Reading side-chain changes in a nanobody against a CDP-alcohol phosphatidyltransferase

The starting design is a nanobody of 115 residues, modelled against a CDP-alcohol phosphatidyltransferase from Eggerthellales, or possibly one domain of that protein.

Target sequence: MGRQSDEALKLADIDELIHYLMQNHSAYMQWSEVTYYLTDANDIYWRAQNTNELNEKGHFVDCSELIASIREFVDLPFMEGNRSIRDVFDEATFYASVKIDGQGTPVPVI

Starting nanobody: QVQLQESGGGLVQPGGSLRLSCAASGSTSGILKMGWYRQPPGKQREWVATILVNGKSAYADSVKGRFAISRDNAKNTVYLQMNDLKPEDTAVYYCNAFDGLRDSWGQGTQVTVSS

Modelled complex:
């Protein structure tokens, strides 16, 4: 998991988000003052983690089940109000997951 | 890159207290969480405590109620207040910062609890 980039992704619709995640394997989503980390751990299952919370073992809290299908994942209602990523897409802001190289330059974690 | 420097270790009697500090420098804006691990003599490194940028924290069962992790955002520094120290708390304590991909580690500070 890299850090959240400084600039929002320009995603026109949910299909562009799906394409982005399939190519880049992770993104941050900010919605309702929570930053979620969206990722396909080990290239098998998608999940969302709430980076504002810690579990009893000091890890970010998994706030969704693991799910293999990206299309099912974006419709999974894991947020307040039984909301899914699709439901909040127009309200949310998405960011690339990046790291800082030895020159101080943001680069993709892919 | 993130550089971490621990301080505050030493020799203390059982029941005593120590306060460890970890100053972070370098590319600190990407840090998601910081924490403490320890490596007792002859044992594997084990988790002690973690703190998020928003101040939420979590502790290993063996230290709950005796240790308190805190942070000073202005100084990019995390503290571990260790109270009611026991001989089994003897270890090298390592500061850790996680930027979402990589853990950065300090060099460690020795804590020895002995009568």
């Amino acid at each position: 998991m890299g850090r959240q980039s400084d600039e929002a992704l320009k995603l026109a619709d949910i299909d562009e988000l799906i394409h982005y995640l399939m190519q880049n394997h992770s993104a941050y989503m900010q919605w309702s003052e929570v930053t979620y980390y969206l990722t396909d751990a080990n290239d098998i299952y998608w999940r969302a983690q709430n980076t504002n919370e810690l579990n009893e073992k000091g890890h970010f809290v998994d706030c969704s089940e693991l799910i293999a299908s990206i299309r099912e994942f974006v419709d999974l209602p894991f947020m307040e109000g039984n909301r899914s990523i699709r439901d909040v897409f127009d309200e949310a802001t998405f960011y690339a997951s990046v790291k800082i190289d030895g020159q101080g330059t943001p680069v993709p974690v892919i | 890159q993130v550089q971490l420097q621990e301080s505050g270790g030493g020799l203390v009697q059982p029941g005593g207290s120590l306060r460890l500090s970890c100053a972070a420098s370098g590319s600190t804006s990407g840090i998601l969480k910081m924490g403490w691990y320890r490596q007792p003599p002859g044992k594997q490194r084990e988790w002690v405590a973690t703190i998020l940028v928003n101040g939420k924290s979590a502790y290993a069962d063996s230290v709950k109620g005796r240790f308190a992790i805190s942070r000073d955002n202005a100084k990019n520094t995390v503290y571990l207040q260790m109270n009611d120290l026991k001989p089994e708390d003897t270890a090298v304590y390592y500061c850790n910062a996680f930027d979402g991909l990589r853990d950065s580690w300090g060099q460690g500070t020795q804590v020895t609890v002995s009568s």

Every structure and outcome here is computed, with no affinity measurement behind it. Numbering runs sequentially along each chain and follows no antibody scheme.

The nanobody sits on the target loop from Asn52 to Gly58 and the strand residue Phe60. In the binder's CDR2, Leu52 packs against target Asn52, Glu53, Leu54 and Phe60, while Thr50 and Ala58 also touch target Leu54. Binder Asn54 hydrogen-bonds to the backbone of target Asn52, and binder Lys56 forms a salt bridge with target Glu53. Leu32 and Lys33 of CDR1 and Phe98 of CDR3 gather around target Phe60, and framework Trp47 lies on target Lys57 and Gly58. Binder Gly100 and Leu101 make backbone hydrogen bonds with the target's N-terminus.

Each mutant is built on, and compared with, the current lead, the best design so far. Substitutions always refer to the binder.

Problem. What does K33Y do to predicted affinity for the target?

Solution. It reduces it. Lys33 in CDR1 packs on target Phe60 and hydrogen-bonds to the backbone of target Gly58. The mutant has no reliable pose, so its contacts are unknown. A rigid tyrosine ring may fit poorly where a slender, flexible chain lies. The starting design remains the current lead.

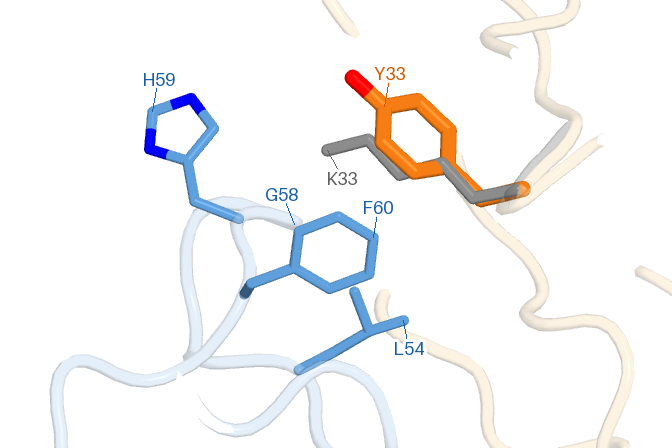
K33Y laid onto the earlier pose, with the old side chain gray, the new one orange, and target residues including Gly58 and Phe60 blue. Each close-up shows one of several predicted models, with close polar atoms joined by dashes; the text counts only contacts that most of the models share.

Problem. Is the binder predicted to bind better with A58R+G100K?

Solution. No, worse. Ala58 in CDR2 rests on target Leu54, and Gly100 in CDR3 shares a backbone hydrogen bond with target Gly2. With long, positively charged side chains at both sites, the model cannot place the binder with confidence. Either could crowd a close approach, but the pair cannot tell us which. Neither is kept.

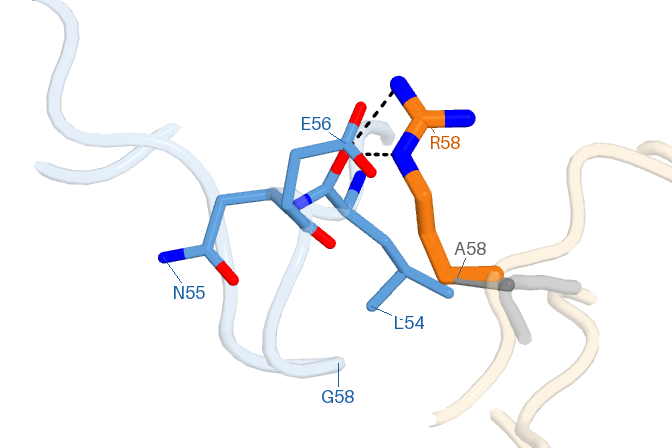
A58R beside target Leu54, Asn55, Glu56 and Gly58.

Problem. What happens to modelled binding if we go with L32R?

Solution. It gets weaker. Leu32 in CDR1 lies against target Phe60, a natural pairing of nonpolar groups. No dependable pose emerges with arginine, plausibly because its charge is costly to bury beside that ring. Leucine stays.

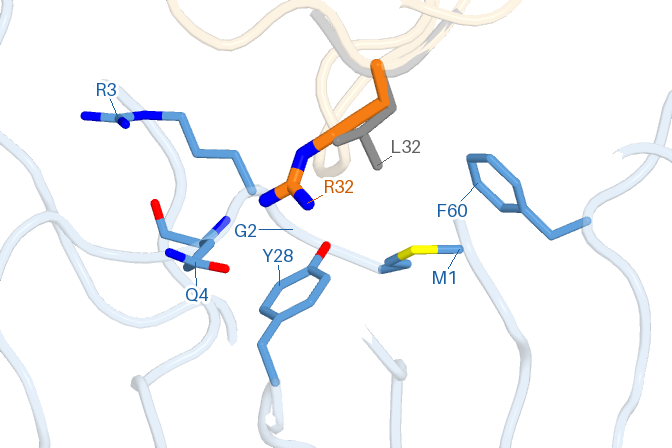
L32R laid onto the earlier pose, near target Tyr28, Phe60 and Met1 to Gln4.

Problem. Does V53Y tend to improve or spoil predicted binding?

Solution. It tends to improve it. Val53 in CDR2 has no consistent target contact. Tyrosine hydrogen-bonds to target Asn52 and packs against it and target Ile100, Gly104 and Pro106. A long ring with a polar tip seems well suited to reaching this mixed surface.

The pose also shifts. Binder Ser29 gains target Lys99, and binder Leu32 gains target Tyr28 and Val98. Binder Lys33 loses its hydrogen bond, and binder Phe98 and Gly100 lose their contacts with target Met1 and Gly2. The benefit may therefore reflect the whole rearrangement. This mutant becomes the current lead.

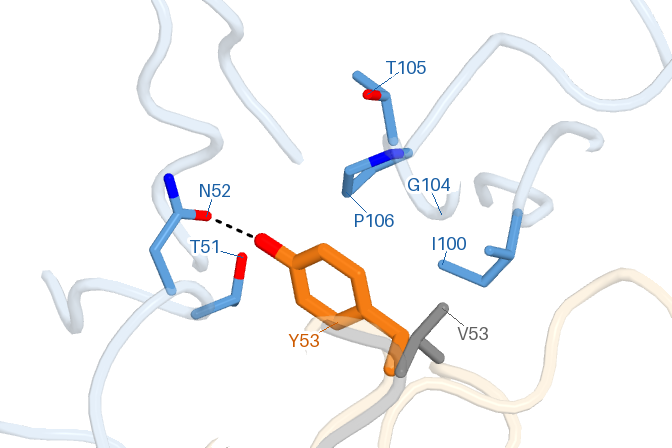
V53Y with the old binder laid onto the new pose, near target Asn52, Ile100, Gly104 and Pro106.

Problem. Would A58L be likely to compromise the binder's hold on the target?

Solution. Yes, the predicted hold is far weaker. Alanine's methyl group packs on target Leu54, and with leucine no credible pose is found. Both are nonpolar, so size is the likely difficulty, a reading that also fits the earlier mutant containing Arg58. Alanine is retained.

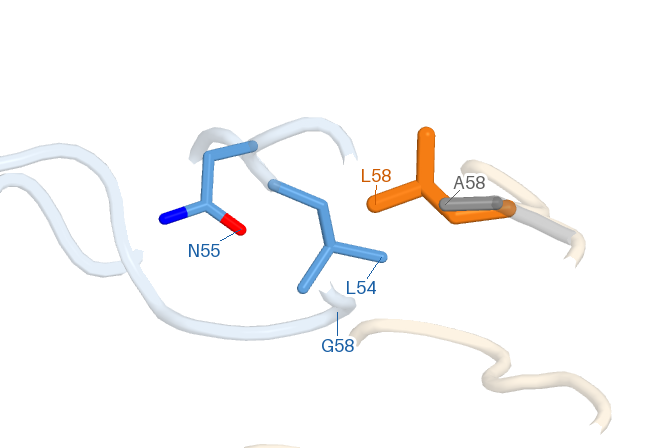
A58L laid onto the earlier pose, beside target Leu54, Asn55 and Gly58.

Problem. What would you expect from S57V?

Solution. Expect roughly unchanged binding. Ser57 in CDR2 only grazes target Leu54, and valine does the same. Elsewhere, binder Leu32 picks up target Ile100 while binder Ser29 loses target Lys99. Position 57 seems too peripheral for this change in polarity to matter, and the current lead stands.

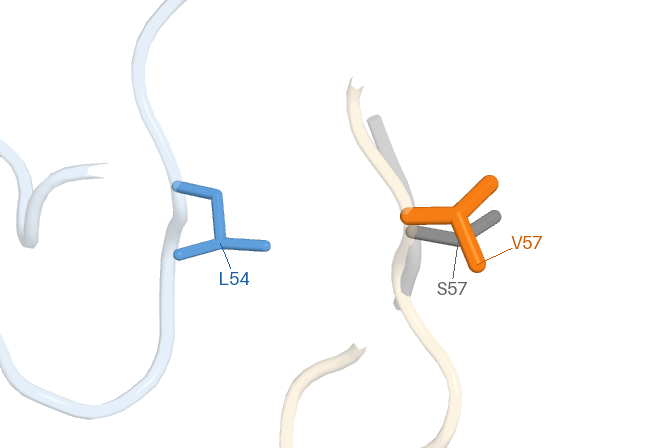
S57V near target Leu54.

Problem. How does L52S affect predicted affinity?

Solution. It reduces it greatly. Binder Leu52 nestles among target Asn52, Glu53, Leu54 and Phe60, and the serine mutant has no trustworthy pose. A small polar side chain probably leaves this space unfilled and gives up its nonpolar packing. The substitution is dropped.

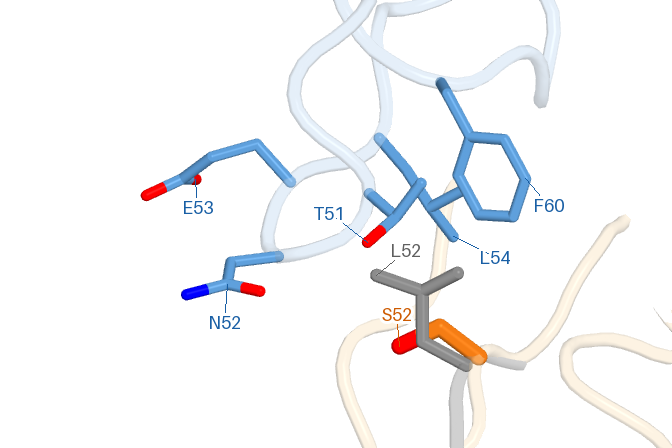
L52S among target Thr51 to Leu54 and Phe60.

Problem. Does the modelled binder bind better with L52F?

Solution. No, far worse. Phenylalanine keeps the nonpolar character of the leucine that meets target Leu54 and Phe60, yet the model again finds no convincing placement. Taken with serine, this suggests that the site selects for size and shape, and that a broad, flat ring cannot replace a branched chain. Leu52 stays.

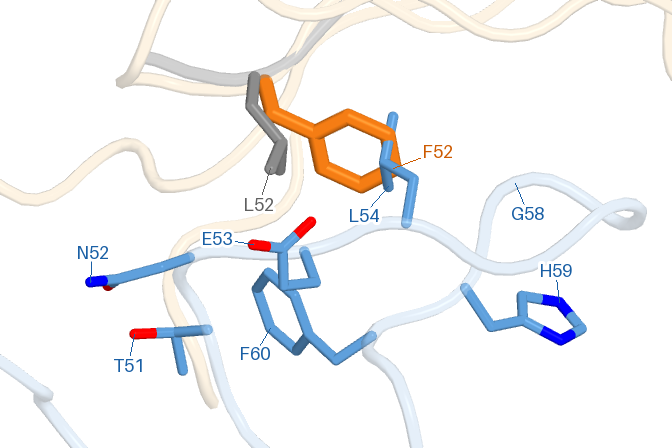
L52F laid onto the earlier pose, near target Asn52, Glu53, Leu54 and Phe60.

Problem. What happens to predicted binding with L52K+Y59F?

Solution. It gets much weaker, and no reliable pose remains. Lysine puts a charge where leucine packs on target Leu54 and Phe60, and nearby target Glu53 apparently offers no rescue. Binder Tyr59 in CDR2, which loses its hydroxyl, only brushes target Glu56 in the current lead. Position 52 is the likelier cause, though Y59F is not tested alone. Both are discarded.

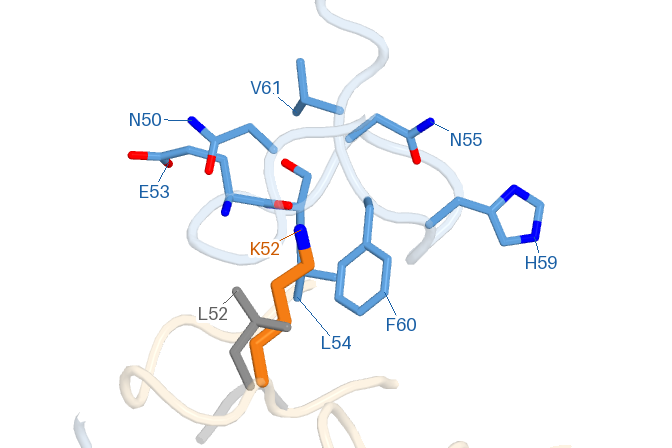
L52K laid onto the earlier pose, near target Glu53, Leu54, His59 and Phe60.

Problem. Does L52E+R102L tend to help or harm computed binding?

Solution. It harms it badly, leaving the binder without a dependable placement. Glutamate would bring a negative charge into leucine's nonpolar site, close to the likewise negative target Glu53. Arg102 in CDR3 has no regular target contact to lose. Suspicion again falls on position 52, although the pair does not prove it, and neither substitution is carried forward.

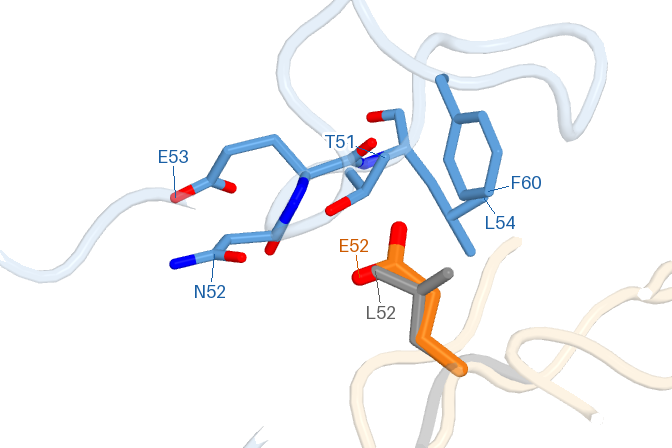
L52E laid onto the earlier pose, near target Asn52, Glu53, Leu54 and Phe60.

Problem. Would L32F+Y53Q be likely to loosen the binder's hold?

Solution. Yes, the predicted hold is much looser. In the current lead, Leu32 fits against target Tyr28, Phe60 and Val98, while Tyr53 links target Asn52 to the patch around target Pro106. The mutant yields no credible pose. Phenylalanine may be too bulky, and glutamine can hydrogen-bond but lacks a ring for packing. Either or both could be responsible, and the current lead is unchanged.

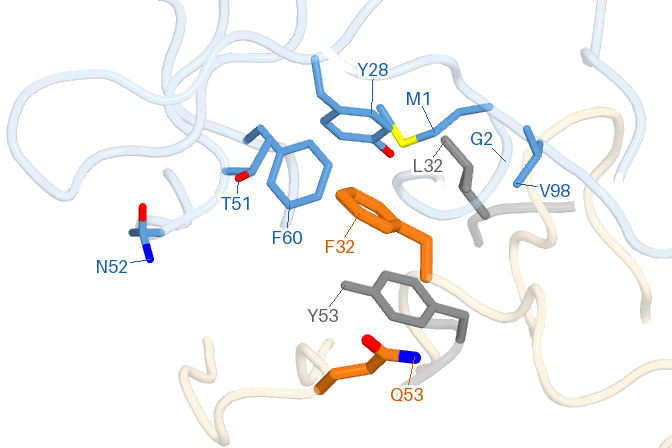
L32F+Y53Q near target Tyr28, Asn52, Phe60 and Val98.

Problem. What would you expect if G30T were applied?

Solution. Expect about the same binding. Gly30 in CDR1 skims target Val98, Lys99 and Ile100. Threonine packs on target Gln4, and binder Leu32 gains target Ile100. These additions bring no clear predicted benefit, a reminder that a new contact need not be a useful one. Glycine stays.

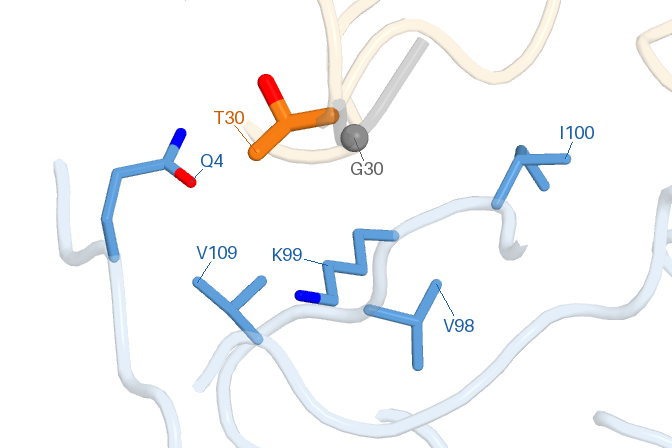
G30T near target Gln4, Val98, Lys99 and Ile100.

Problem. What does G100S do to modelled affinity?

Solution. It raises it. In the current lead, the backbone of binder Gly100 hydrogen-bonds to target Tyr28. Serine keeps that bond, packs on target Tyr28 and Val98, and adds a hydrogen bond to the backbone of the latter. Binder Leu32 also gains target Ile100 and Pro106, and binder Thr50 gains target Gly58. A small hydroxyl side chain seems able to reach a backbone partner without crowding the site. This mutant becomes the current lead.

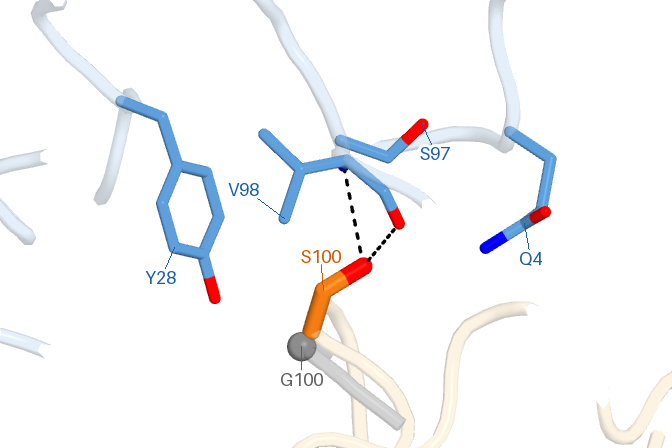
G100S beside target Gln4, Tyr28, Ser97 and Val98.

Problem. Is binding predicted to be better with I31F+S57T?

Solution. Yes, better. Position 31 in CDR1 barely reaches target Ile100 before or after, and position 57 stays just as marginal to target Leu54. Framework Asn73 gains target Gly104, while binder Leu32 loses target Pro106, Tyr53 loses target Gly104 and Ala58 loses target Glu56. These contacts do not explain the improvement, and neither substitution can be credited alone. Both pass into the current lead.

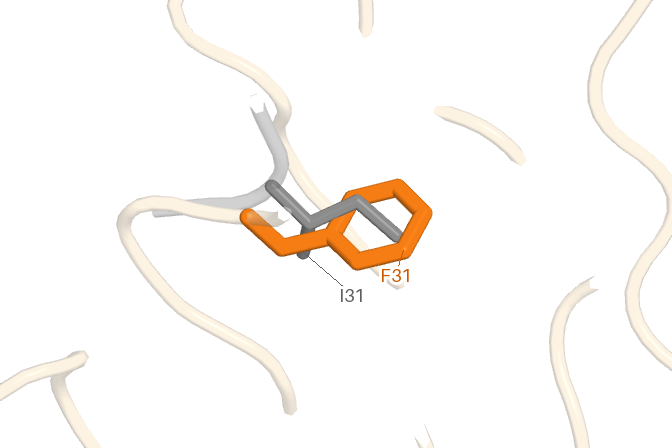
I31F, with no target residue close enough to be drawn.

Problem. What happens to computed binding if we go with G30N+L101I?

Solution. It gets weaker. Asn30 packs on target Ile100, which glycine only grazes, and Ile101 in CDR3 touches target Ser97 just as leucine does. However, binder Ser29 loses a backbone hydrogen bond that it makes with target Ile100 in the current lead. Replacing the neighbouring glycine might reshape CDR1, but threonine was tolerated there in an earlier design, so the cause may be specific to asparagine or lie with Ile101. Neither is kept.

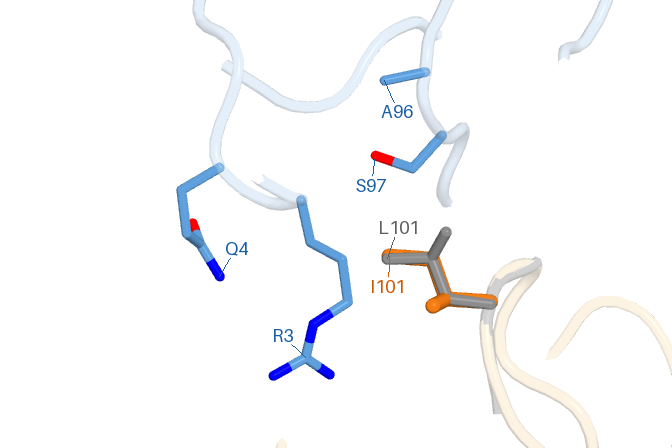
L101I near target Arg3, Gln4, Ala96 and Ser97.

Problem. Does L32P+Y53G tend to improve or spoil predicted binding?

Solution. It tends to spoil it. Leu32 packs on target Tyr28, Phe60, Val98 and Ile100, whereas proline keeps only Val98. Gly53 lacks tyrosine's hydrogen bond to target Asn52 and merely skims target Ile100 and Gly104. Binder Gly30 takes over from Ser29 in bonding to the backbone of target Ile100, and binder Leu101 gains target His25 and Ser26, but binder Asn73 loses target Gly104 and Ser100 stops packing on target Tyr28. Lost side-chain packing probably outweighs the gains, though the two substitutions cannot be separated. The pair is set aside.

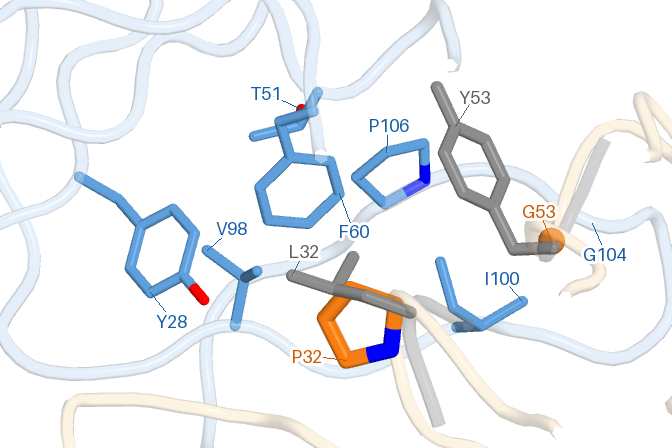
L32P+Y53G near target Tyr28, Phe60, Val98, Ile100 and Pro106.

The best design overall carries I31F+S57T together with the earlier V53Y and G100S. It is predicted to bind far better than the start, with moderate confidence in the modelled interface.

Final nanobody: QVQLQESGGGLVQPGGSLRLSCAASGSTSGFLKMGWYRQPPGKQREWVATILYNGKTAYADSVKGRFAISRDNAKNTVYLQMNDLKPEDTAVYYCNAFDSLRDSWGQGTQVTVSS

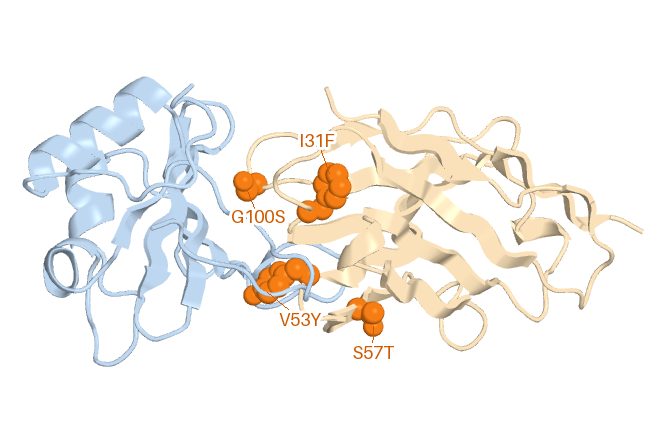
The whole final complex, with the target pale blue, the binder pale orange and the side chains that differ from the start as orange spheres.

For this target, the predictions favor closely fitted nonpolar packing around its Phe60 and Leu54. On the binder, that means leucine at 52, leucine at 32, lysine rather than tyrosine at 33, and a small alanine at 58. They also favor tyrosine at 53, spanning target Asn52, Ile100 and Pro106, and serine at 100, bonding to target Tyr28 and the Val98 backbone. Binder Trp47, Asn54, Lys56 and Phe98 contact the target in both the first and final designs, but their importance is untested. Phe31 and Thr57 are favored as a pair, while positions 30 and 57 each tolerate a small branched side chain. The predictions argue against resizing or charging position 52, adding charge at 32, enlarging 58, and giving up Leu32 and Tyr53 together.